# Side-chain replacements in a minibinder against an AbiEi antitoxin C-terminal domain-containing protein

The target was an AbiEi antitoxin C-terminal domain-containing protein from Spirochaetota.

Target sequence: MTVTIMNRLIRTVFETLEQPIFSAADIQNIEPDDNVRYALVKRAMKDGDLVQIKRGLYTLSPPLRKQPLNRASLANRLYYPSYVSMEYALSSHGWIPEGVTTVTCATSKNPVDFDTPLGRFTYKRIPQVMFFCGVETVSIDGESALQARPLKALADYIYAHKLDWTDREPLIESLRIEEEELNTLTAADFESIQGNYSTAKNVELFLAGLRKDLNV

Starting binder sequence: MHRRLTPEQRRELLKKYEAIEDELRGSNGSVEDIKRIAEKGNELLQEIEKVLGKDSERVKLARKYYEEVKKTHDAVVLHKLLDILEQIIRNN

A model of the two together, with the target as the first chain:
């Protein structure tokens, strides 16, 4: 296979940007002239070297990427405010045995789903007093992603699936979470999200019941 | 003393908030980006303080988050700051 000559926008991105996902602003910094920039972007997409994820957000096509793309880092950039939670976060933490392909997210705004060239993203509205409590920054391929810590991911899961669980048993039996994982939860974990789900009775009952059952 | 935003003030502050949100979505999470965006958040907070005063619990919390992100450059704290700023603007 012969190497196709990349346009200069793609060569510059490949040579100078380490992040696999970049914005229209990043491209504007490379080529400030609107007409030239538009032509280069249009050409790169036509040639299959550039993939538009949504308006203003791009990635290089897979053959041109320097490293694997972790889709969790995209979630905030697609729909804000948000963080990765529920099934995807639980799988990411190794708490459930299933691989989860849909990036499942919480938001404080209206729910939305996106089918993108990089996969499916879902955003469920979860009413909260302190939306980002119990969320941590993870570093993925040189970009930040916001992900729920395990207990918050469970709380969001209980809400999203309308579950009436109040102890460890259904977490072990239905989600197949190992008891050893549940035993890592501390008083500080529960306190970090205390009061956060005040308008969701089932989540309050779940958190109180689980805490009592774990004796923390 | 009770203070509220006029509809015009709210629209202007939301516009500034949304510009900051757009910059956040375009950022790569570097310390430089966190610092830059945090300072824009502080500028917005200063405008809010001029109109609403500094005494409400939400305004105090926003100030606390700004001081924390200034020290730590923690991305989650930056997001907490921006979230509380939006809440203040929309609810006043």
């Amino acid at each position: 296979m012969t190497v196709t000559i990349m346009n200069r926008l793609i060569r510059t991105v490949f040579e100078t940007l380490e992040q696999p996902i970049f914005s229209a602003a990043d491209i504007q910094n490379i080529e400030p002239d609107d007409n030239v920039r538009y032509a280069l972007v249009k050409r790169a997409m036509k040639d299959g070297d550039l993939v538009q994820i949504k308006r203003g957000l791009y990635t290089l096509s897979p053959p041109l990427r320097k490293q694997p793309l972790n889709r969790a880092s995209l979630a905030n950039r697609l729909y804000y405010p948000s963080y990765v939670s529920m099934e995807y976060a639980l799988s990411s933490h190794g708490w459930i045995p299933e691989g989860v392909t849909t990036v499942t997210c919480a938001t404080s705004k209206n729910p939305v789903d996106f089918d993108t060239p990089l996969g499916r993203f879902t955003y469920k509205r979860i009413p909260q007093v302190m939306f980002f409590c119990g969320v941590e920054t993870v570093s993925i391929d040189g970009e930040s992603a916001l992900q729920a810590r395990p207990l918050k991911a469970l709380a969001d899961y209980i809400y999203a699936h309308k579950l009436d669980w109040t102890d460890r048993e259904p977490l072990i039996e239905s989600l197949r979470i190992e008891e050893e994982e549940l035993n890592t939860l501390t008083a500080a974990d529960f306190e970090s999200i205390q009061g956060n789900y005040s308008t969701a009775k089932n989540v309050e009952l779940f958190l109180a019941g689980l805490r009592k059952d774990l004796n923390v | 003393m009770h203070r509220r935003l006029t509809p015009e003030q709210r629209r202007e502050l939301l516009k500034k908030y949304e510009a900051i949100e757009d910059e956040l979505r375009g950022s790569n999470g570097s310390v430089e980006d966190i610092k830059r965006i945090a300072e824009k958040g502080n500028e917005l907070l200063q405008e809010i303080e001029k109109v609403l005063g500094k005494d409400s619990e939400r305004v105090k919390l926003a100030r606390k988050y700004y001081e924390e992100v200034k020290k730590t450059h923690d991305a989650v704290v930056l997001h907490k700051l921006l979230d509380i700023l939006e809440q203040i603007i929309r609810n006043n």

All structures and binding effects described here were predicted by a model rather than measured, and experiments might show otherwise.

## Helix 4 and the loop after helix 1

The first trial, K80R in binder helix 4, was predicted to improve binding. Lysine had only rested against target F132, whereas arginine kept that contact and also hydrogen-bonded to the backbone of target F132 and V135. Both side chains are positively charged, so the gain probably came from the ability of the guanidinium group to donate hydrogen bonds in several directions. Although binder R25 lost its backbone hydrogen bond to target R77, the variant became the running best.

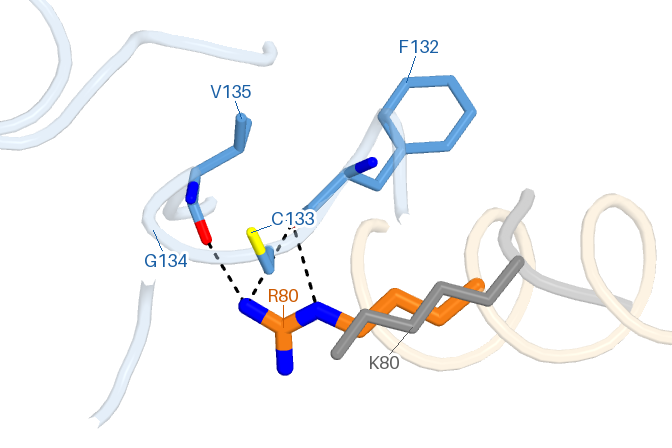
K80R beside target F132, C133, G134 and V135, with the old side chain in gray, the new one in orange and the target residues in blue. In every panel, a dashed line is a polar contact in that particular model; the discussion ignores those that don't recur across predictions.

G29H, in the loop after binder helix 1, came out ahead in the prediction. Glycine had only grazed target S144, and histidine supplied a polar side chain that hydrogen-bonded to it, a plausible source of the advantage. Elsewhere, the bond between binder R25 and target R77 returned, while binder L24 lost its packing against target Y80. G29H was carried forward with K80R.

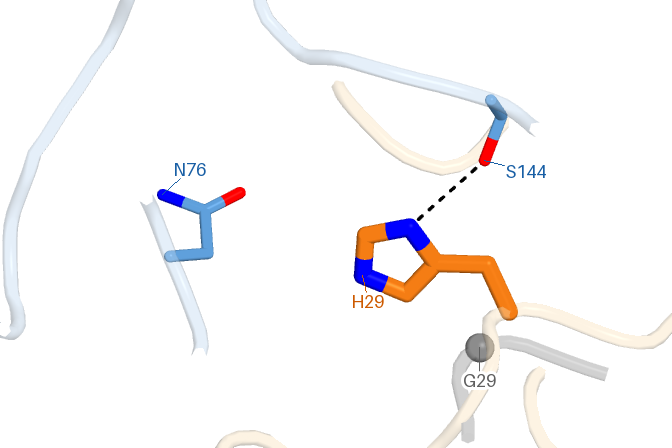
G29H with target N76 and S144.

## Helix 3 and the region around target F132 and T137

R58V, in binder helix 3, was expected to hurt binding and was not kept. Arginine had brushed target V129 and M130, and valine made no consistent contact with the target. So marginal a contact explained little; the lower helix propensity of a β-branched residue may have contributed.

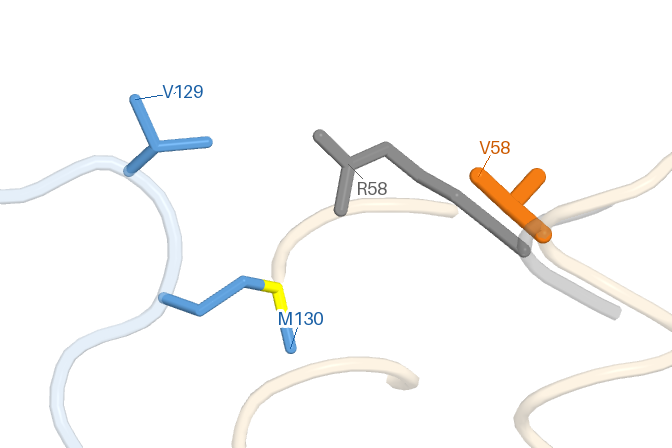
R58V with target V129 and M130.

D74E, in the loop leading into binder helix 4, was inferior to the running best by the score. Aspartate had hydrogen-bonded to target T137, but glutamate, with the same charge and one more methylene, found no stable partner on the target. New packing of binder L61 and Y65 against target M130 did not make up the difference. The position of the carboxylate seemed to matter more than charge alone, and aspartate stayed.

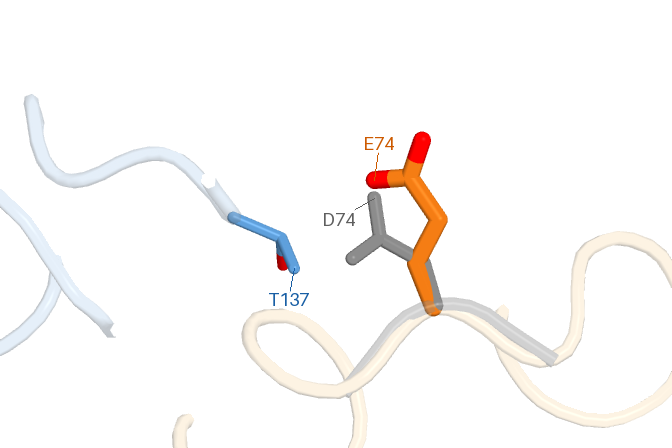
D74E with target T137.

With R80L in helix 4, the binder was far less likely to bind, by the model. Arginine had lain against target F132 and bonded to the backbone of F132 and V135, despite the like charge of target R149 nearby. The leucine variant could not be placed reliably on the target, so its contacts were unknown. A leucine side chain cannot donate hydrogen bonds, which may account for the drop, and the replacement was discarded.

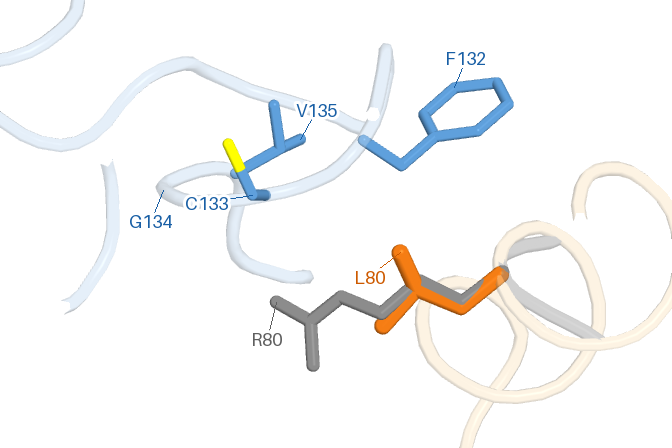
R80L, with the variant laid onto the earlier design's pose, beside target F132, C133, G134 and V135.

V76L, near the start of binder helix 4, was predicted to impair binding severely. Valine had nestled against target V135, E136 and L146 and made a backbone hydrogen bond to target T137. No trustworthy binding arrangement emerged for leucine. One possible reading was that the longer side chain did not fit where the helix approached the target's strands so closely. The running best retained valine.

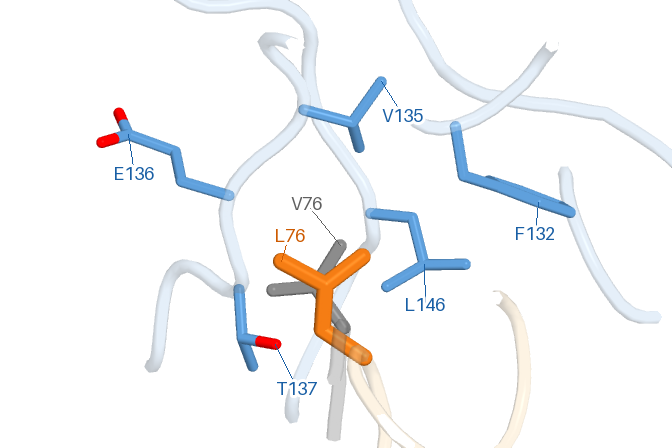
V76L with target F132, V135, E136, T137 and L146.

## Around target Y80

R25N, in binder helix 1, left predicted binding about the same. Asparagine lay against target Y80 as arginine had, but lacked the backbone hydrogen bond to target R77. Binder D22 gained a hydrogen bond to target Y80 and binder V76 gained packing against target F132, while binder H79 lost both its bond to target Y80 and its packing there. These changes may have roughly canceled, and the replacement was not carried forward.

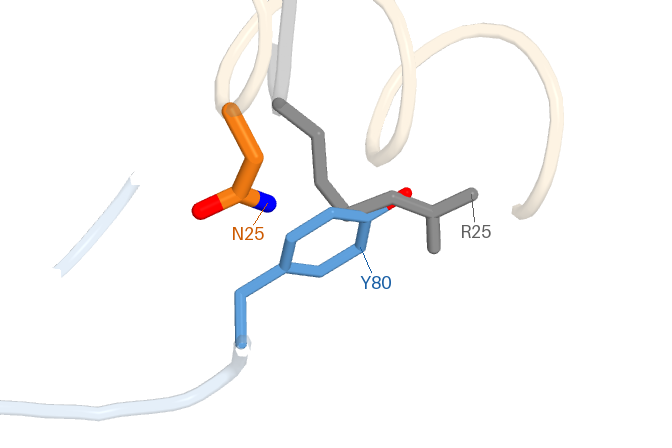
R25N with target Y80.

H79F, in binder helix 4, came out behind in the prediction and was set aside. Phenylalanine preserved histidine's packing against target Y80, F132 and L146 and also reached target N76, but it could not supply the hydrogen bond to Y80. Binder L24 regained contact with target Y80, and binder D83 bonded to the backbone of target F131. However, the bonds from binder R25 to target R77 and from binder H29 to target S144 disappeared. The added contacts apparently did not repay the polar ones lost.

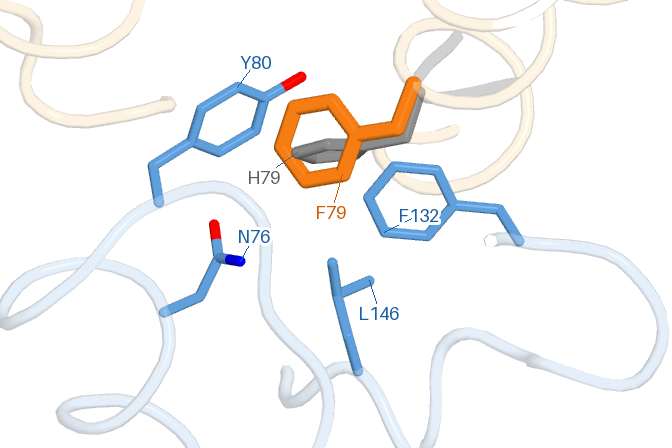
H79F with target N76, Y80, F132 and L146.

## The target stretch from V129 to T137

D74Q, in the loop before binder helix 4, was far inferior by the score. Glutamine only skimmed target T137, where aspartate had formed a hydrogen bond, and binder H29 lost its bond to target S144. Together with D74E, this suggested that a longer side chain suited the site poorly, with removal of the charge perhaps adding to the cost. The running best was unchanged.

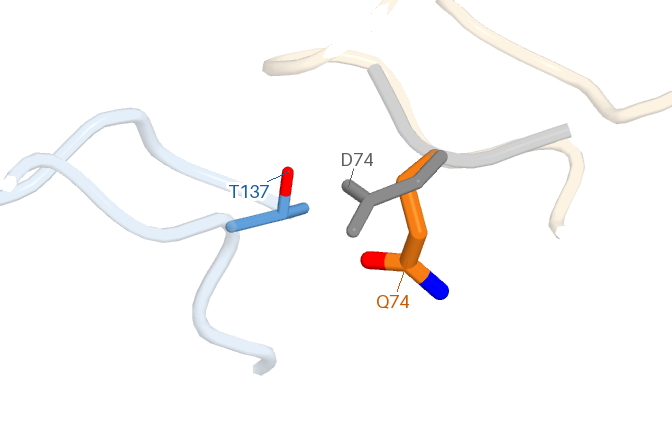
D74Q with target T137.

R80S, in binder helix 4, was expected to hurt binding greatly and was rejected. Serine made only glancing contact with target M130 and F132, in place of arginine's packing and its bonds to the target backbone. The losses extended further: binder D74 and V76 no longer hydrogen-bonded to target T137, nor binder R25 to target R77. Polarity alone thus seemed insufficient, and arginine's reach may have helped to seat the neighboring interface.

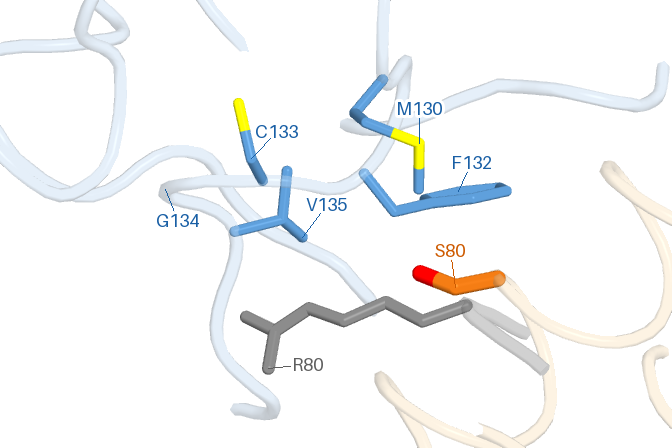
R80S with target M130, F132, C133, G134 and V135.

Q87A, farther along binder helix 4, came out far behind in the prediction. Glutamine had hydrogen-bonded to the backbone of target V129, whereas alanine had no lasting contact with the target. The bond between binder R25 and target R77 was also lost. Since alanine suits helices well, the missing amide was a likelier cause than a weakened helix, and glutamine was retained.

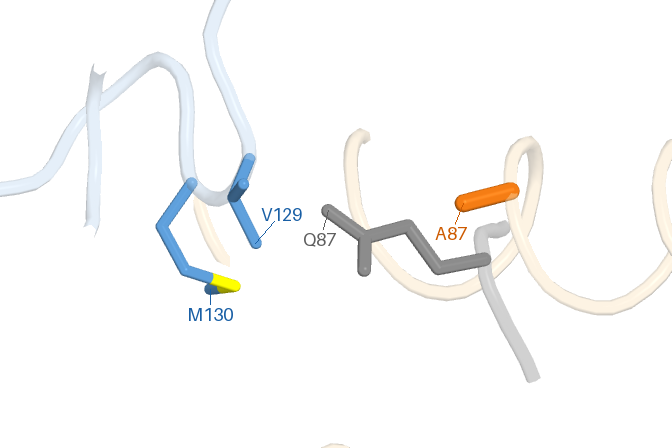
Q87A with target V129 and M130.

Y65F, in binder helix 3, made the design much less likely to bind, by the model, and was dropped. Tyrosine had scarcely met target M130, and phenylalanine packed against it, so the contacts did not explain the result. The tyrosine hydroxyl may have had a role within the binder itself.

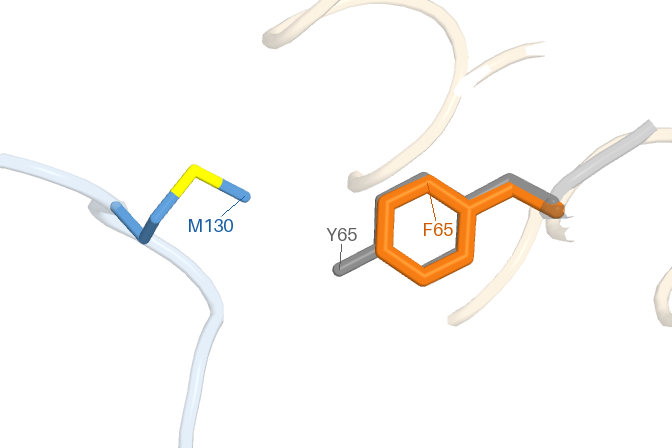
Y65F with target M130.

L61F, one turn earlier in the same helix, was predicted to impair binding sharply. Leucine had made faint contact with target M130, and phenylalanine made none that persisted. That small change hardly accounted for so large an effect, although the bulkier ring might have disturbed packing among the binder's helices. Leucine remained in the running best.

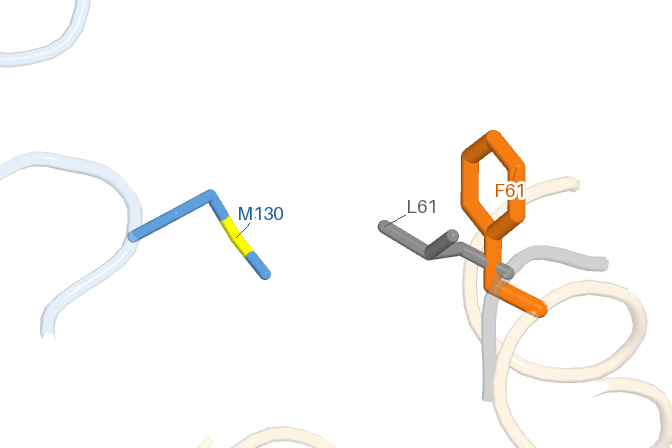
L61F with target M130.

## The patch at target R77 and Y80

R25V, in binder helix 1, was superior by the score and joined K80R+G29H in the running best. Valine made the same contacts as arginine, packing against target Y80 and forming a backbone hydrogen bond to target R77, so these offered no clear reason for the gain. Given the neutral result with asparagine, the position seemed not to need a positive charge, and a compact nonpolar group may have suited the tyrosine ring better than either polar side chain.

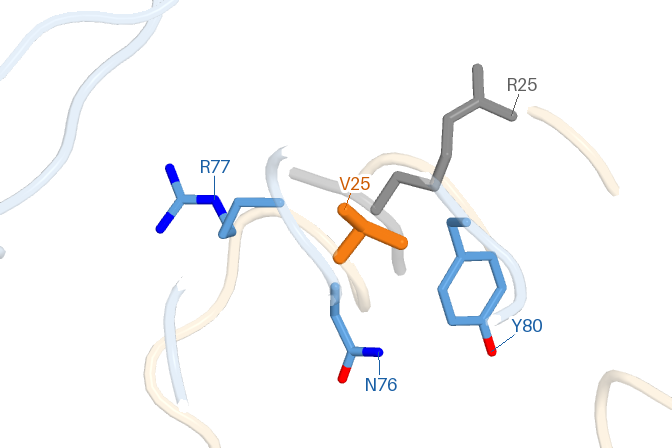
R25V with target N76, R77 and Y80.

H79M, in binder helix 4, fell far behind this running best in the prediction and was not adopted. Like phenylalanine, methionine contacted target N76, Y80, F132 and L146 without histidine's hydrogen bond to Y80. Binder L24 and V76 gained packing against target Y80 and F132, respectively, but binder V25 and H29 lost their bonds to target R77 and S144. Both nonpolar replacements therefore pointed to a need for histidine's polar ring, and methionine's flexibility may have cost more still.

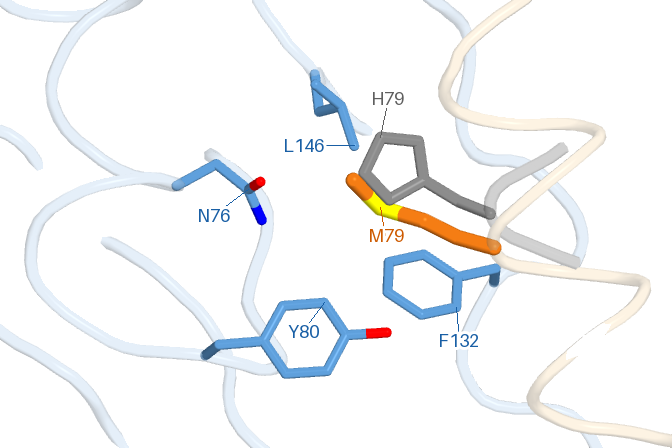
H79M with target N76, Y80, F132 and L146.

## The interface as a whole

The best design overall was R25V+G29H+K80R. It came out far ahead of the starting binder in the prediction, and its interface was modelled with confidence.

Final binder sequence: MHRRLTPEQRRELLKKYEAIEDELVGSNHSVEDIKRIAEKGNELLQEIEKVLGKDSERVKLARKYYEEVKKTHDAVVLHRLLDILEQIIRNN

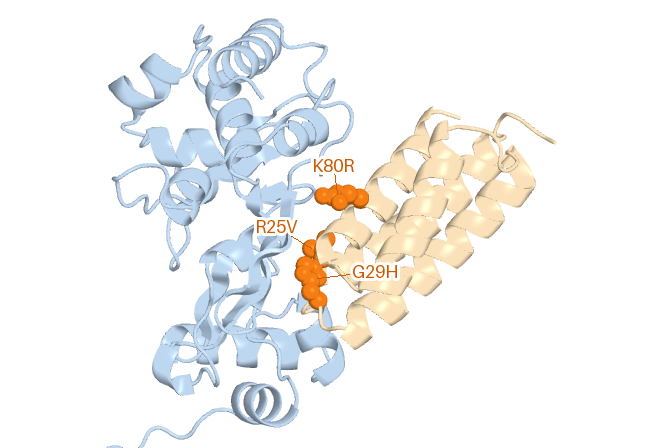
The final complex, with the target in pale blue, the binder in pale orange and the side chains that differ from the start as orange spheres.

The predictions favored a binder that laid helix 4 and its preceding loop along target residues V129 to T137, combining packing with well-placed hydrogen bonds. On the binder, this meant a short aspartate at 74 for target T137, a compact valine at 76 against target V135, E136 and L146, and a histidine at 79 that both packed and bonded to target Y80. Long hydrogen-bond donors were preferred for reaching the target backbone: arginine at 80 for F132 and V135, and glutamine at 87 for V129.

Around helix 1, the predictions favored valine at binder position 25 against target Y80 and histidine at 29 for target S144. Binder E21, N28, A75 and D83 added packing against target Y80, Q19, T137 and F132, respectively, but were not varied.

The changes to avoid, by the model, were longer side chains at binder positions 74 and 76, nonpolar ones at 79, and shorter or nonpolar ones at 80 and 87. Binder R58, L61 and Y65 were also preferred to the replacements tried, despite their light contact with the target. Extra hydrophobic contact was not favored where it came at the expense of the existing hydrogen bonds.